# Side-chain substitutions in an antibody Fv directed at a transglycosylase SLT domain

The chemical problem at this site was to accommodate opposite charges, Asp183 and Arg184, lying side by side between a partly aliphatic patch (Leu152, Ile158) and an aromatic one (Phe194, Trp200). These residues belong to the target, a transglycosylase SLT domain-containing protein from a Rhodospirillaceae bacterium. All structures and binding effects described here were computed, not measured.

Target sequence: MSIDEWVNFLNWLVYGGGALLAIGLWRKQGKKTGGVDVSDSQPFDSIKQQFQADQYAPYSAEATQLFATAAPYAKVSPAWSTQRQLHRLLEKESAGWVGIPNYTYGQGKAGQRHGSDISKPRNRARWVNVHAELKQGIIGAKSTATGLGQLLLGNTKIYYPEKELGIGDAFNEAVGFLSYIKDRYGSPAAALDFHDRQGWY

Starting Fv: VH: EVQLVESGGGLVQPGGSLRLSCAASGFDIEDNRMHWVRQAPGKGLEWVGWIRVSMGLKDYADSVKGRFTISADTSKNTAYLQMNSLRAEDTAVYYCARQNYVKMYWGQGTLVTVSS VL: DIQMTQSPSSLSASVGDRVTITCRASQDVKFMVAWYQQKPGKAPKLLIYSANYLDSGVPSRFSGSGSGTDFTLTISSLQPEDFATYYCQQDDDNPLTFGQGTKVEIK

Structure prediction before any mutation:
């Protein structure tokens, strides 16, 4: 194990939360603490409850802990959680606002239902209504992108552990963001390099 | 040199089954998204599905969900399309394609004909 | 799903003409559009990826442009070997979707 891998593992332990997945085995968790696996809804629901903030500010300890806990679910190294390129992408896409609709969501018919400024964080109490219509497949917006990684609706159905039902949930959005970056770009550095060349994500 | 060679096409009756193979060389399919795309005679391209083995991810077009299964054998560097409950509208040339992030490259295709 | 609409469905042009094919996405797909050429009896061949990058070995008379919802493939001086069907394809959202194709015929 490299020094970098040890440093990232220790940071993950210090910042808490994901010990069940990092230790990794049902037997280690035992019946004393319940089991954890990617498909088990009980341990998954407990993890979701740890991440109930409205915002996970880029470069913060809270965002790092979220990503470190999400990394095993996305089948990426916990070392991703401290990479500055990952936090830069988080900053560019959402500034860490959970469930944030795309800035164009209030254009057209969606703006008539939700207000043209629906994507402003001050309106976040109303985002549950945006999420509900996306989950139902009601499209009246220029873009269906939402959340920490600004994943489009179809991408949420691939990368979120709970698919589109995970829209608006910080943990689903973090897993999906990491999974999307891995699948499309391979790494946060590659994704940021591509984004900087094109001005897109 | 990257190559994709499809095989396993042929004539099959409605309700029948057929398994297509896509032998890949010049890259590892485990770290690439592998697609199946079909083209009915005289028609356009229709995406069928994809697999990314390294992440355990798959997706299928609605028209084939529940009937078709994409799989891979990384030791043989080969992707497969298992087609069950075939219908006449499944008649097409079936291409496999490799997607290396943003670029998609195609094999030459194999013809599947579903006819009484 | 994101609908990709190509225009025109077919066209006839003379050798040397400038040819333009357009593709409109039903939703913002950023620059995640590819263009393919397909000749009769052959597999599709990648021409353009990421809206405006030429694939290796593709003649410089081909170019792509656009972002968001509106994309264009241009052939600056049509050659006899450019007689083919052209497809656009988005890969921003799952599932991947193709335009219906544009058949280019030489007069």
């Amino acid at each position: 194990m490299s020094i970098d891998e040890w440093v990232n593992f220790l940071n993950w332990l210090v910042y808490g939360g994901g010990a069940l997945l990092a230790i990794g085995l049902w037997r280690k968790q035992g019946k004393k603490t319940g089991g954890v696996d990617v498909s088990d809804s009980q341990p998954f629901d407990s993890i979701k409850q740890q991440f109930q903030a409205d915002q996970y500010a880029p470069y913060s300890a809270e965002a790092t802990q979220l990503f470190a806990t999400a990394a095993p679910y996305a089948k990426v190294s916990p070392a991703w959680s401290t990479q500055r390129q990952l936090h830069r992408l988080l900053e560019k896409e959402s500034a860490g606002w959970v469930g944030i609709p795309n800035y164009t969501y209030g254009q057209g018919k969606a703006g008539q239902r939700h207000g043209s400024d629906i994507s402003k964080p001050r309106n976040r109490a109303r985002w549950v209504n945006v999420h509900a219509e996306l989950k139902q497949g009601i499209i009246g917006a220029k873009s269906t992108a939402t959340g920490l990684g600004q994943l489009l609706l179809g991408n949420t159905k691939i990368y979120y552990p709970e698919k589109e039902l995970g829209i608006g949930d910080a943990f689903n959005e973090a897993v999906g963001f990491l999974s999307y970056i891995k699948d499309r770009y391979g790494s946060p550095a590659a994704a940021l390099d591509f984004h900087d060349r094109q001005g897109w994500y | 040199e990257v190559q994709l060679v499809e095989s396993g096409g042929g004539l099959v009756q409605p309700g029948g089954s057929l398994r297509l193979s896509c032998a890949a060389s010049g890259f590892d399919i485990e770290d690439n998204r592998m697609h199946w795309v079909r083209q009915a005679p005289g028609k356009g391209l229709e995406w069928v599905g994809w697999i990314r083995v390294s992440m355990g991810l798959k997706d299928y077009a609605d028209s084939v969900k529940g009937r078709f299964t994409i799989s891979a054998d990384t030791s043989k560097n080969t992707a497969y399309l298992q087609m069950n409950s075939l219908r006449a509208e499944d008649t097409a040339v079936y291409y496999c394609a490799r997607q290396n992030y943003v670029k998609m490259y195609w094999g030459q295709g194999t013809l599947v004909t579903v006819s009484s | 799903d994101i609908q990709m609409t190509q225009s025109p469905s077919s066209l006839s042009a003379s050798v040397g003409d400038r040819v333009t094919i357009t593709c409109r996405a039903s939703q913002d797909v950023k620059f995640m559009v590819a263009w393919y050429q397909q000749k009769p009896g052959k597999a599709p061949k990648l021409l353009i990826y990421s809206a405006n990058y030429l694939d290796s070995g593709v003649p410089s008379r081909f170019s792509g442009s656009g972002s968001g919802t509106d994309f264009t493939l241009t052939i600056s001086s049509l050659q006899p070997e450019d007689f083919a069907t052209y497809y656009c394809q988005q890969d921003d959202d799952n599932p991947l979707t193709f335009g219906q194709g544009t058949k280019v015929e030489i007069k």

Numbering runs sequentially along each chain. Each step was compared with the reference, the best design up to that point.

Step 1. Heavy-chain Arg33→His/Leu57→Phe made the modelled interface deteriorate sharply. No reliable pose emerged. Arg33 had formed a salt bridge with target Asp183 and a hydrogen bond with Tyr159, while Leu57 lay against target Ile158 and Tyr159. Histidine, shorter and mostly uncharged, probably could not replace the arginine.

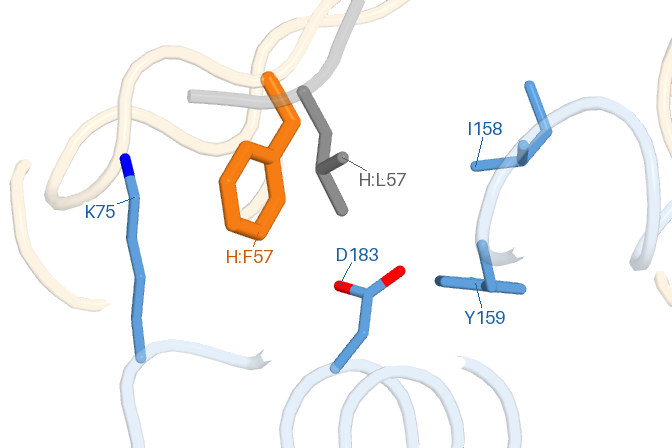
Heavy-chain Leu57→Phe near target Ile158 and Tyr159, with the old side chain gray, the new one orange and target residues blue. Dashes in these pictures mark polar contacts in a single prediction; some don't hold up in repeat predictions, and the text doesn't count them.

Step 2. Heavy-chain Leu57→Pro/Val102→Ile with light-chain Phe31→Tyr/Asp93→Gly gave a far poorer predicted binder, which could not be placed with confidence. Among the contacts at stake were Asp93's hydrogen bonds to the target backbone at Gly154 and Asn155. Proline and glycine can also reshape loops, but no single cause could be assigned.

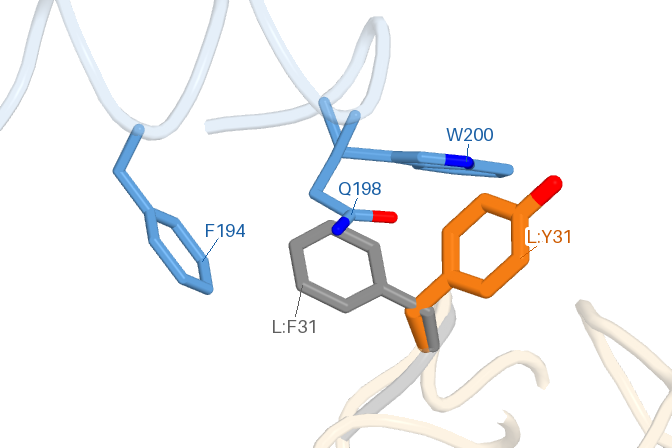
Light-chain Phe31→Tyr near target Phe194, Gln198 and Trp200.

Step 3. Heavy-chain Met55→Glu with light-chain Asp93→Ala was predicted to diminish binding greatly. The pose became uncertain. Met55 had rested on target Ser179, Lys182 and Asp183, so glutamate may have met repulsion from the aspartate, while alanine could not supply Asp93's side-chain hydrogen bonds.

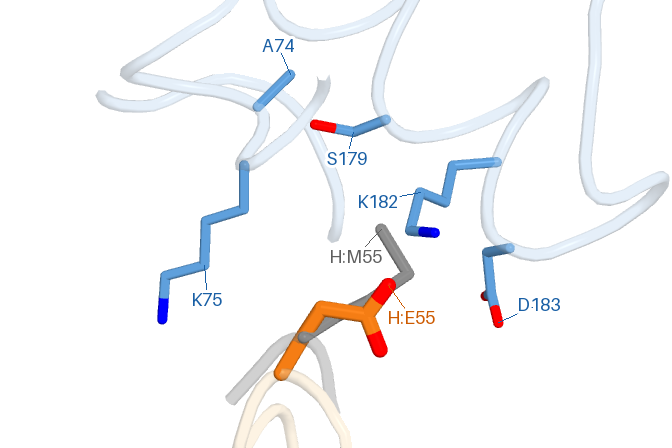
Heavy-chain Met55→Glu near target Ser179, Lys182 and Asp183.

Step 4. With light-chain Met32→Leu/Asn94→Ser, the predicted effect was strongly negative. The model found no dependable binding mode. Met32 had packed against target Arg184, and Asn94 had hydrogen-bonded to target Asn155 and touched Ile158. Serine may have been too short for that role.

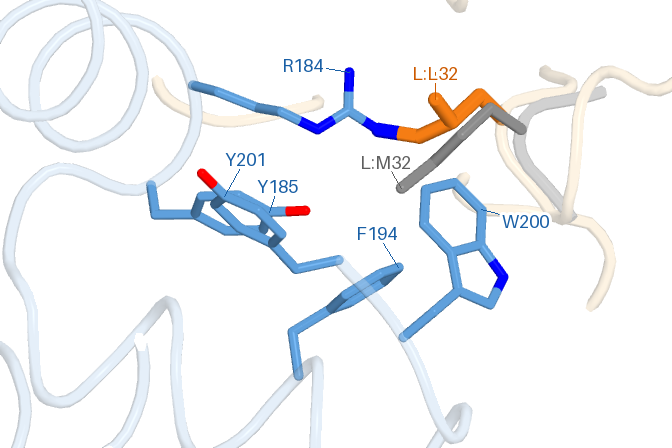
Light-chain Met32→Leu near target Arg184, Tyr185 and Phe194.

Step 5. Heavy-chain Val102→Leu with light-chain Lys30→Arg improved the modelled interface and became the reference. Leu102 kept the contact with target Phe194. Position 30 exchanged packing on target Trp200 for a hydrogen bond to Tyr180, plausibly through arginine's longer reach. The backbone of light-chain Ser50 gained a hydrogen bond to target Gln198, while light-chain Tyr53 lost its own.

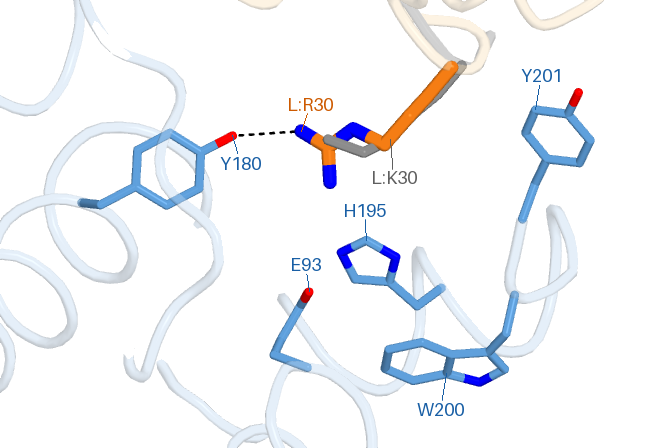
Light-chain Lys30→Arg near target Glu93, Tyr180 and Trp200.

Step 6. After heavy-chain Ser54→Asp with light-chain Asp92→Arg, the modelled interaction got stronger, and both were carried forward. Asp54 only grazed target Lys75 and Lys182. Despite the charge reversal, position 92 still packed on target Leu152 and bonded through its backbone to Asn155. Light-chain Arg30 switched from target Tyr180 to a salt bridge with Glu93, a possible source of the gain.

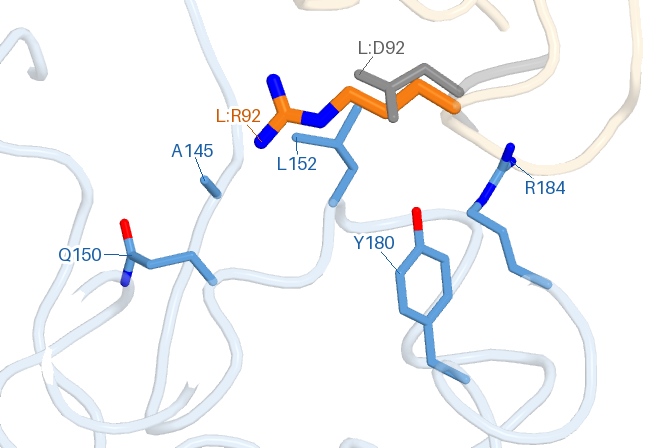
Light-chain Asp92→Arg near target Gln150, Leu152 and Tyr180.

Step 7. Heavy-chain Gly56→Asn with light-chain Arg30→Val produced a much poorer predicted binder. No trustworthy pose remained. Valine could not maintain the salt bridge to target Glu93. Gly56 had no steady target contact, although replacing a loop glycine may carry its own cost.

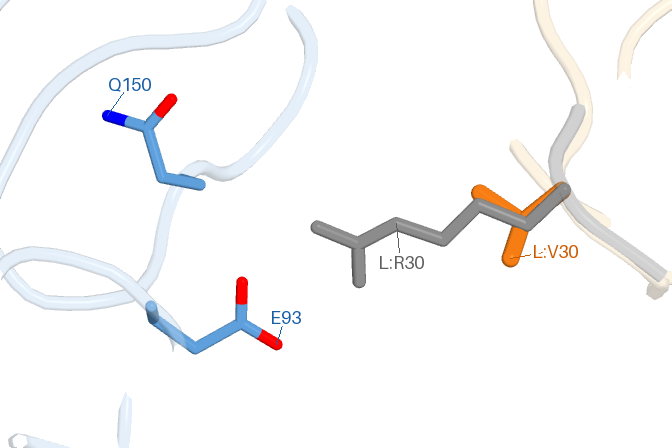
Light-chain Arg30→Val near target Glu93 and Gln150.

Step 8. Light-chain Phe31→Glu/Met32→Asp/Asp91→Val/Arg92→Tyr made the modelled interaction much weaker. Glu31 gave up the phenylalanine's packing on target Phe194 and His195 and merely brushed Gln198. Val91 lost the salt bridge to target Arg184, although Asp32 formed one, and Tyr92 preserved the earlier contacts. Relocating the acid apparently could not offset the lost packing.

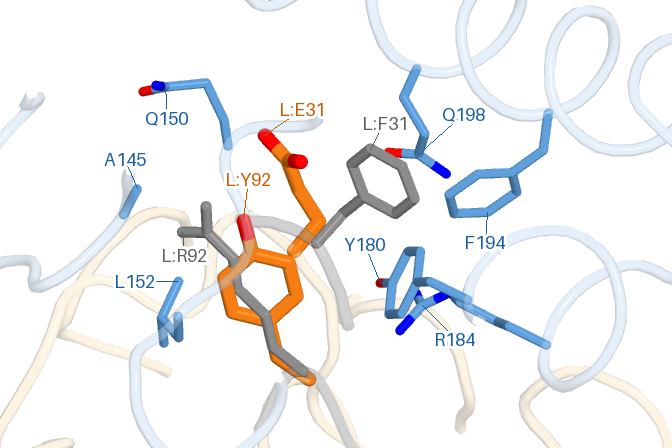
Light-chain Arg92→Tyr/Phe31→Glu near target Leu152, Phe194 and Gln198.

Step 9. Heavy-chain Leu102→Gln with light-chain Asn94→Gln left predicted binding about the same, and the reference stood. Gln102 kept target Phe194 but traded packing on Arg184 and Tyr185 for a hydrogen bond to the Arg184 backbone. Gln94 retained target Ile158 and lost its bonds to Asn155, while light-chain Arg30 gained packing on target Trp200. Gains and losses seemingly balanced.

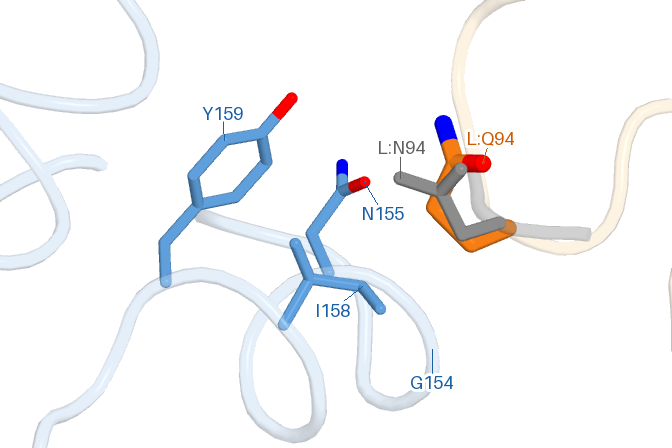
Light-chain Asn94→Gln near target Asn155 and Ile158.

Step 10. For heavy-chain Arg33→Tyr/Tyr101→Phe with light-chain Phe31→Leu/Tyr53→Ser, the predicted effect was heavily negative. The pose shifted. Tyr33 lay against target Asp183 without the salt bridge or the bond to Tyr159, and Phe101 retained only target Tyr185. Leu31 and Ser53 both left target Phe194, suggesting that the charged and aromatic regions suffered together.

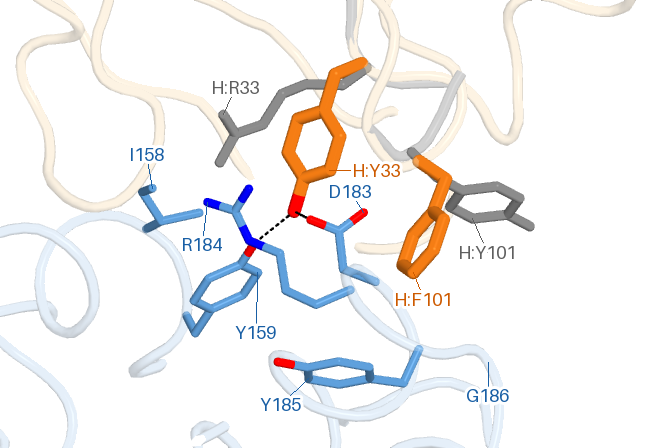
Heavy-chain Tyr101→Phe/Arg33→Tyr near target Tyr159, Asp183 and Tyr185.

Step 11. Light-chain Arg30→Tyr/Tyr53→Trp was predicted to diminish binding severely. The model could not settle on a pose. As in step 7, the cation paired with target Glu93 was removed. Tryptophan also added bulk where Tyr53 had met target Phe194 and Gln198, so either substitution could have contributed.

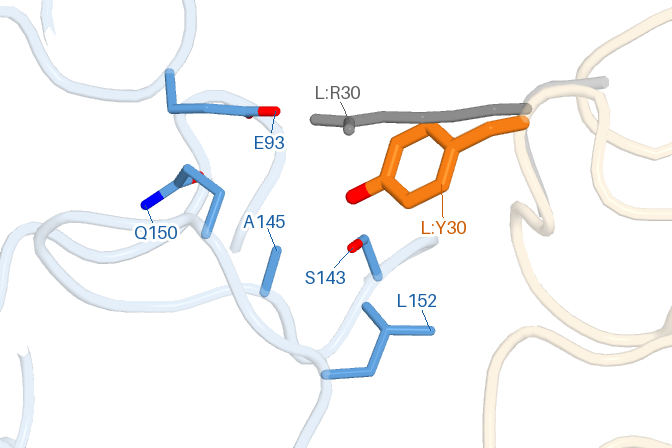
Light-chain Arg30→Tyr near target Glu93, Gln150 and Leu152.

Step 12. With heavy-chain Asp54→Ser/Met55→Pro and light-chain Val29→Ile/Met32→Glu, the modelled interface deteriorated greatly. The binder moved, and Pro55 touched target Lys75 in place of Ser179, Lys182 and Asp183. Ser54 and Ile29 made no lasting contact. Glu32 formed a salt bridge with target Arg184, but, as in step 8, an acid here did not rescue the design.

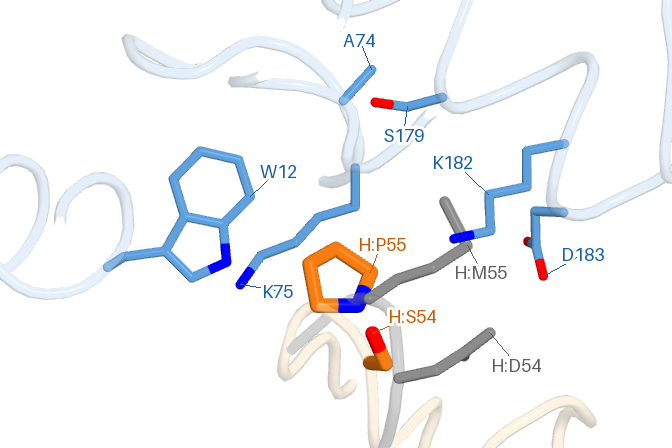
Heavy-chain Met55→Pro/Asp54→Ser near target Lys75, Lys182 and Asp183.

Step 13. Light-chain Asp91→His/Arg92→Phe gave a poorer predicted binder. His91 kept the backbone hydrogen bond to target Arg184 but lost the salt bridge and packing. Phe92 added packing on target Tyr180 and a backbone bond to Arg184, which made the missing charge pair the likelier cause.

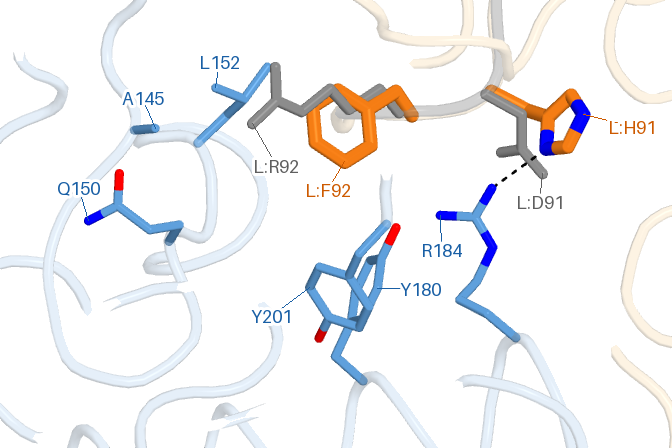
Light-chain Arg92→Phe/Asp91→His near target Leu152, Tyr180 and Arg184.

Step 14. Light-chain Ser50→Gly/Tyr53→Glu had an essentially neutral predicted effect and was not retained. Both positions lost packing on target Phe194, which light-chain Met32 picked up. Glu53 formed a salt bridge with target Arg197 and a hydrogen bond with Gln198, so polar contacts appeared able to replace packing at this edge.

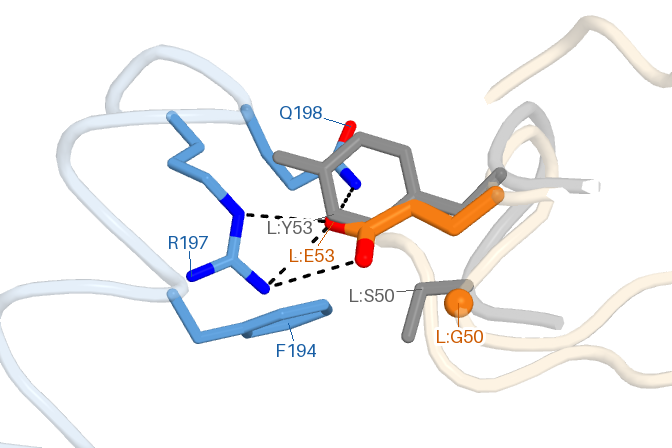
Light-chain Tyr53→Glu/Ser50→Gly near target Phe194, Arg197 and Gln198.

Step 15. Heavy-chain Tyr101→Gly with light-chain Phe31→Tyr/Met32→Leu/Leu96→Thr was predicted to boost binding and became the reference. Tyr31 kept the ring packing, extended it to target Trp200 and hydrogen-bonded to target Tyr185 and His195. Its hydroxyl was a plausible, though not isolated, source of the gain, since Gly101 and Leu32 made only glancing contacts and Thr96 no steady one. Tyr31 and Leu32 had appeared in steps 2 and 4, where their companion substitutions may have caused the losses.

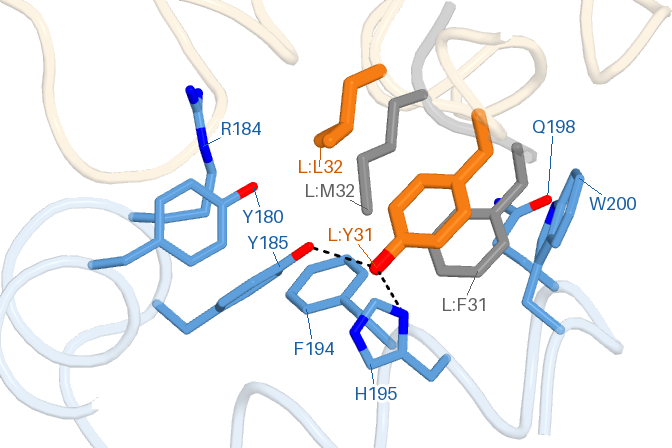
Light-chain Phe31→Tyr/Met32→Leu near target Tyr185, Phe194, His195 and Trp200.

Step 16. Heavy-chain Leu57→Gln/Asp59→Tyr left the modelled interaction far weaker. No convincing pose was obtained. Leu57 had packed on target Tyr159 and Asp59 on target Ile158. A polar amide at the first position or a bulky ring at the second may have spoiled that fit.

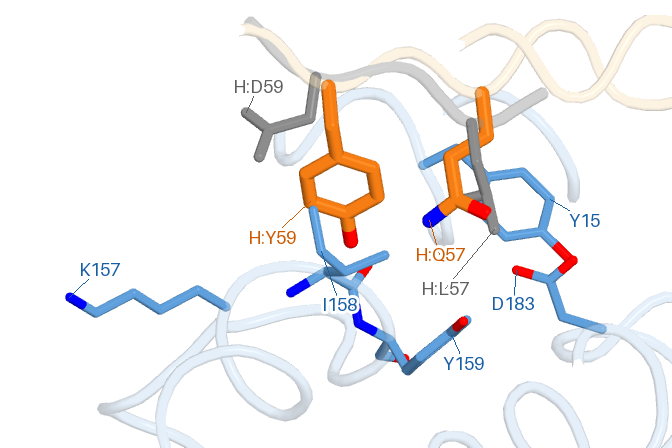
Heavy-chain Leu57→Gln/Asp59→Tyr near target Ile158 and Tyr159.

Step 17. Light-chain Tyr53→Asp/Asp93→Pro yielded a much poorer predicted binder. Asp53 paired with target Arg197, but Pro93 lost the contacts with target Leu152 and Gly154. The pose shifted, and light-chain Tyr31 lost its bond to target Tyr185. Because an acid at position 53 had been tolerated in step 14, the proline was the stronger suspect.

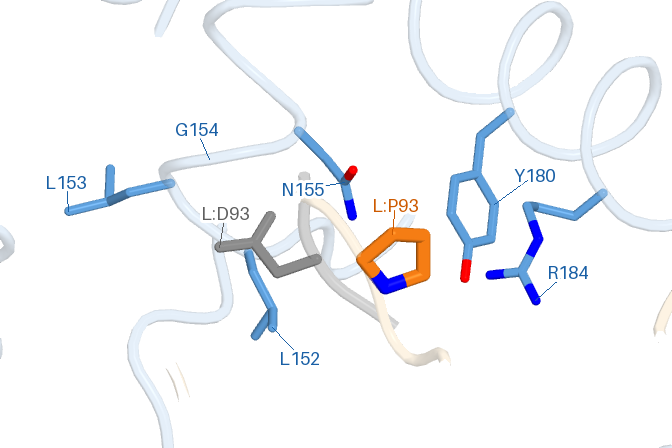
Light-chain Asp93→Pro near target Leu152, Gly154 and Asn155.

The best design was that of step 15, a far better predicted binder than the start, with a confidently modelled interface. It carried heavy-chain Ser54→Asp/Tyr101→Gly/Val102→Leu and light-chain Lys30→Arg/Phe31→Tyr/Met32→Leu/Asp92→Arg/Leu96→Thr.

Final Fv: VH: EVQLVESGGGLVQPGGSLRLSCAASGFDIEDNRMHWVRQAPGKGLEWVGWIRVDMGLKDYADSVKGRFTISADTSKNTAYLQMNSLRAEDTAVYYCARQNGLKMYWGQGTLVTVSS VL: DIQMTQSPSSLSASVGDRVTITCRASQDVRYLVAWYQQKPGKAPKLLIYSANYLDSGVPSRFSGSGSGTDFTLTISSLQPEDFATYYCQQDRDNPTTFGQGTKVEIK

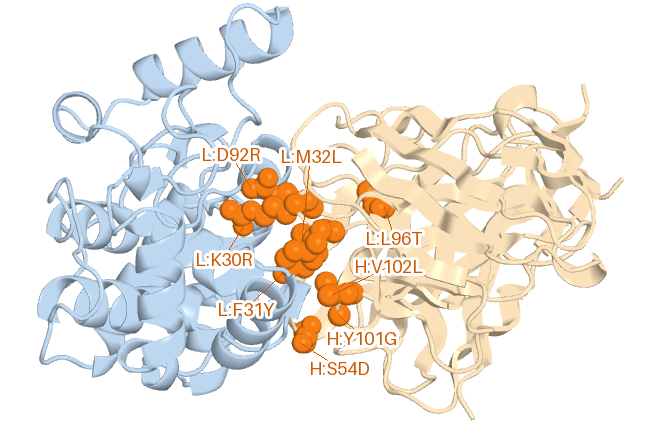
The final complex, with the target pale blue, the binder pale orange and side chains differing from the start as orange spheres.

Although substitutions were always tested in groups, the predictions favored a consistent charge pattern: heavy-chain Arg33 and Arg52 against target Asp183, light-chain Asp91 against target Arg184, and light-chain Arg30 against target Glu93. They also favored light-chain Asp93 for hydrogen bonding to the target backbone at Gly154 and Asn155, and an aromatic ring, preferably tyrosine, at light-chain 31 among target Phe194, His195 and Trp200. Nonpolar side chains suited heavy-chain 55 and 57, which met target Lys182 and Tyr159, respectively, while leucine or glutamine could serve at heavy-chain 102 beside target Phe194.

The predictions disfavored removing those paired charges, placing proline at heavy-chain 55 or 57 or light-chain 93, and putting acids at light-chain 31 or 32. New salt bridges alone did not improve predicted binding when established contacts were lost.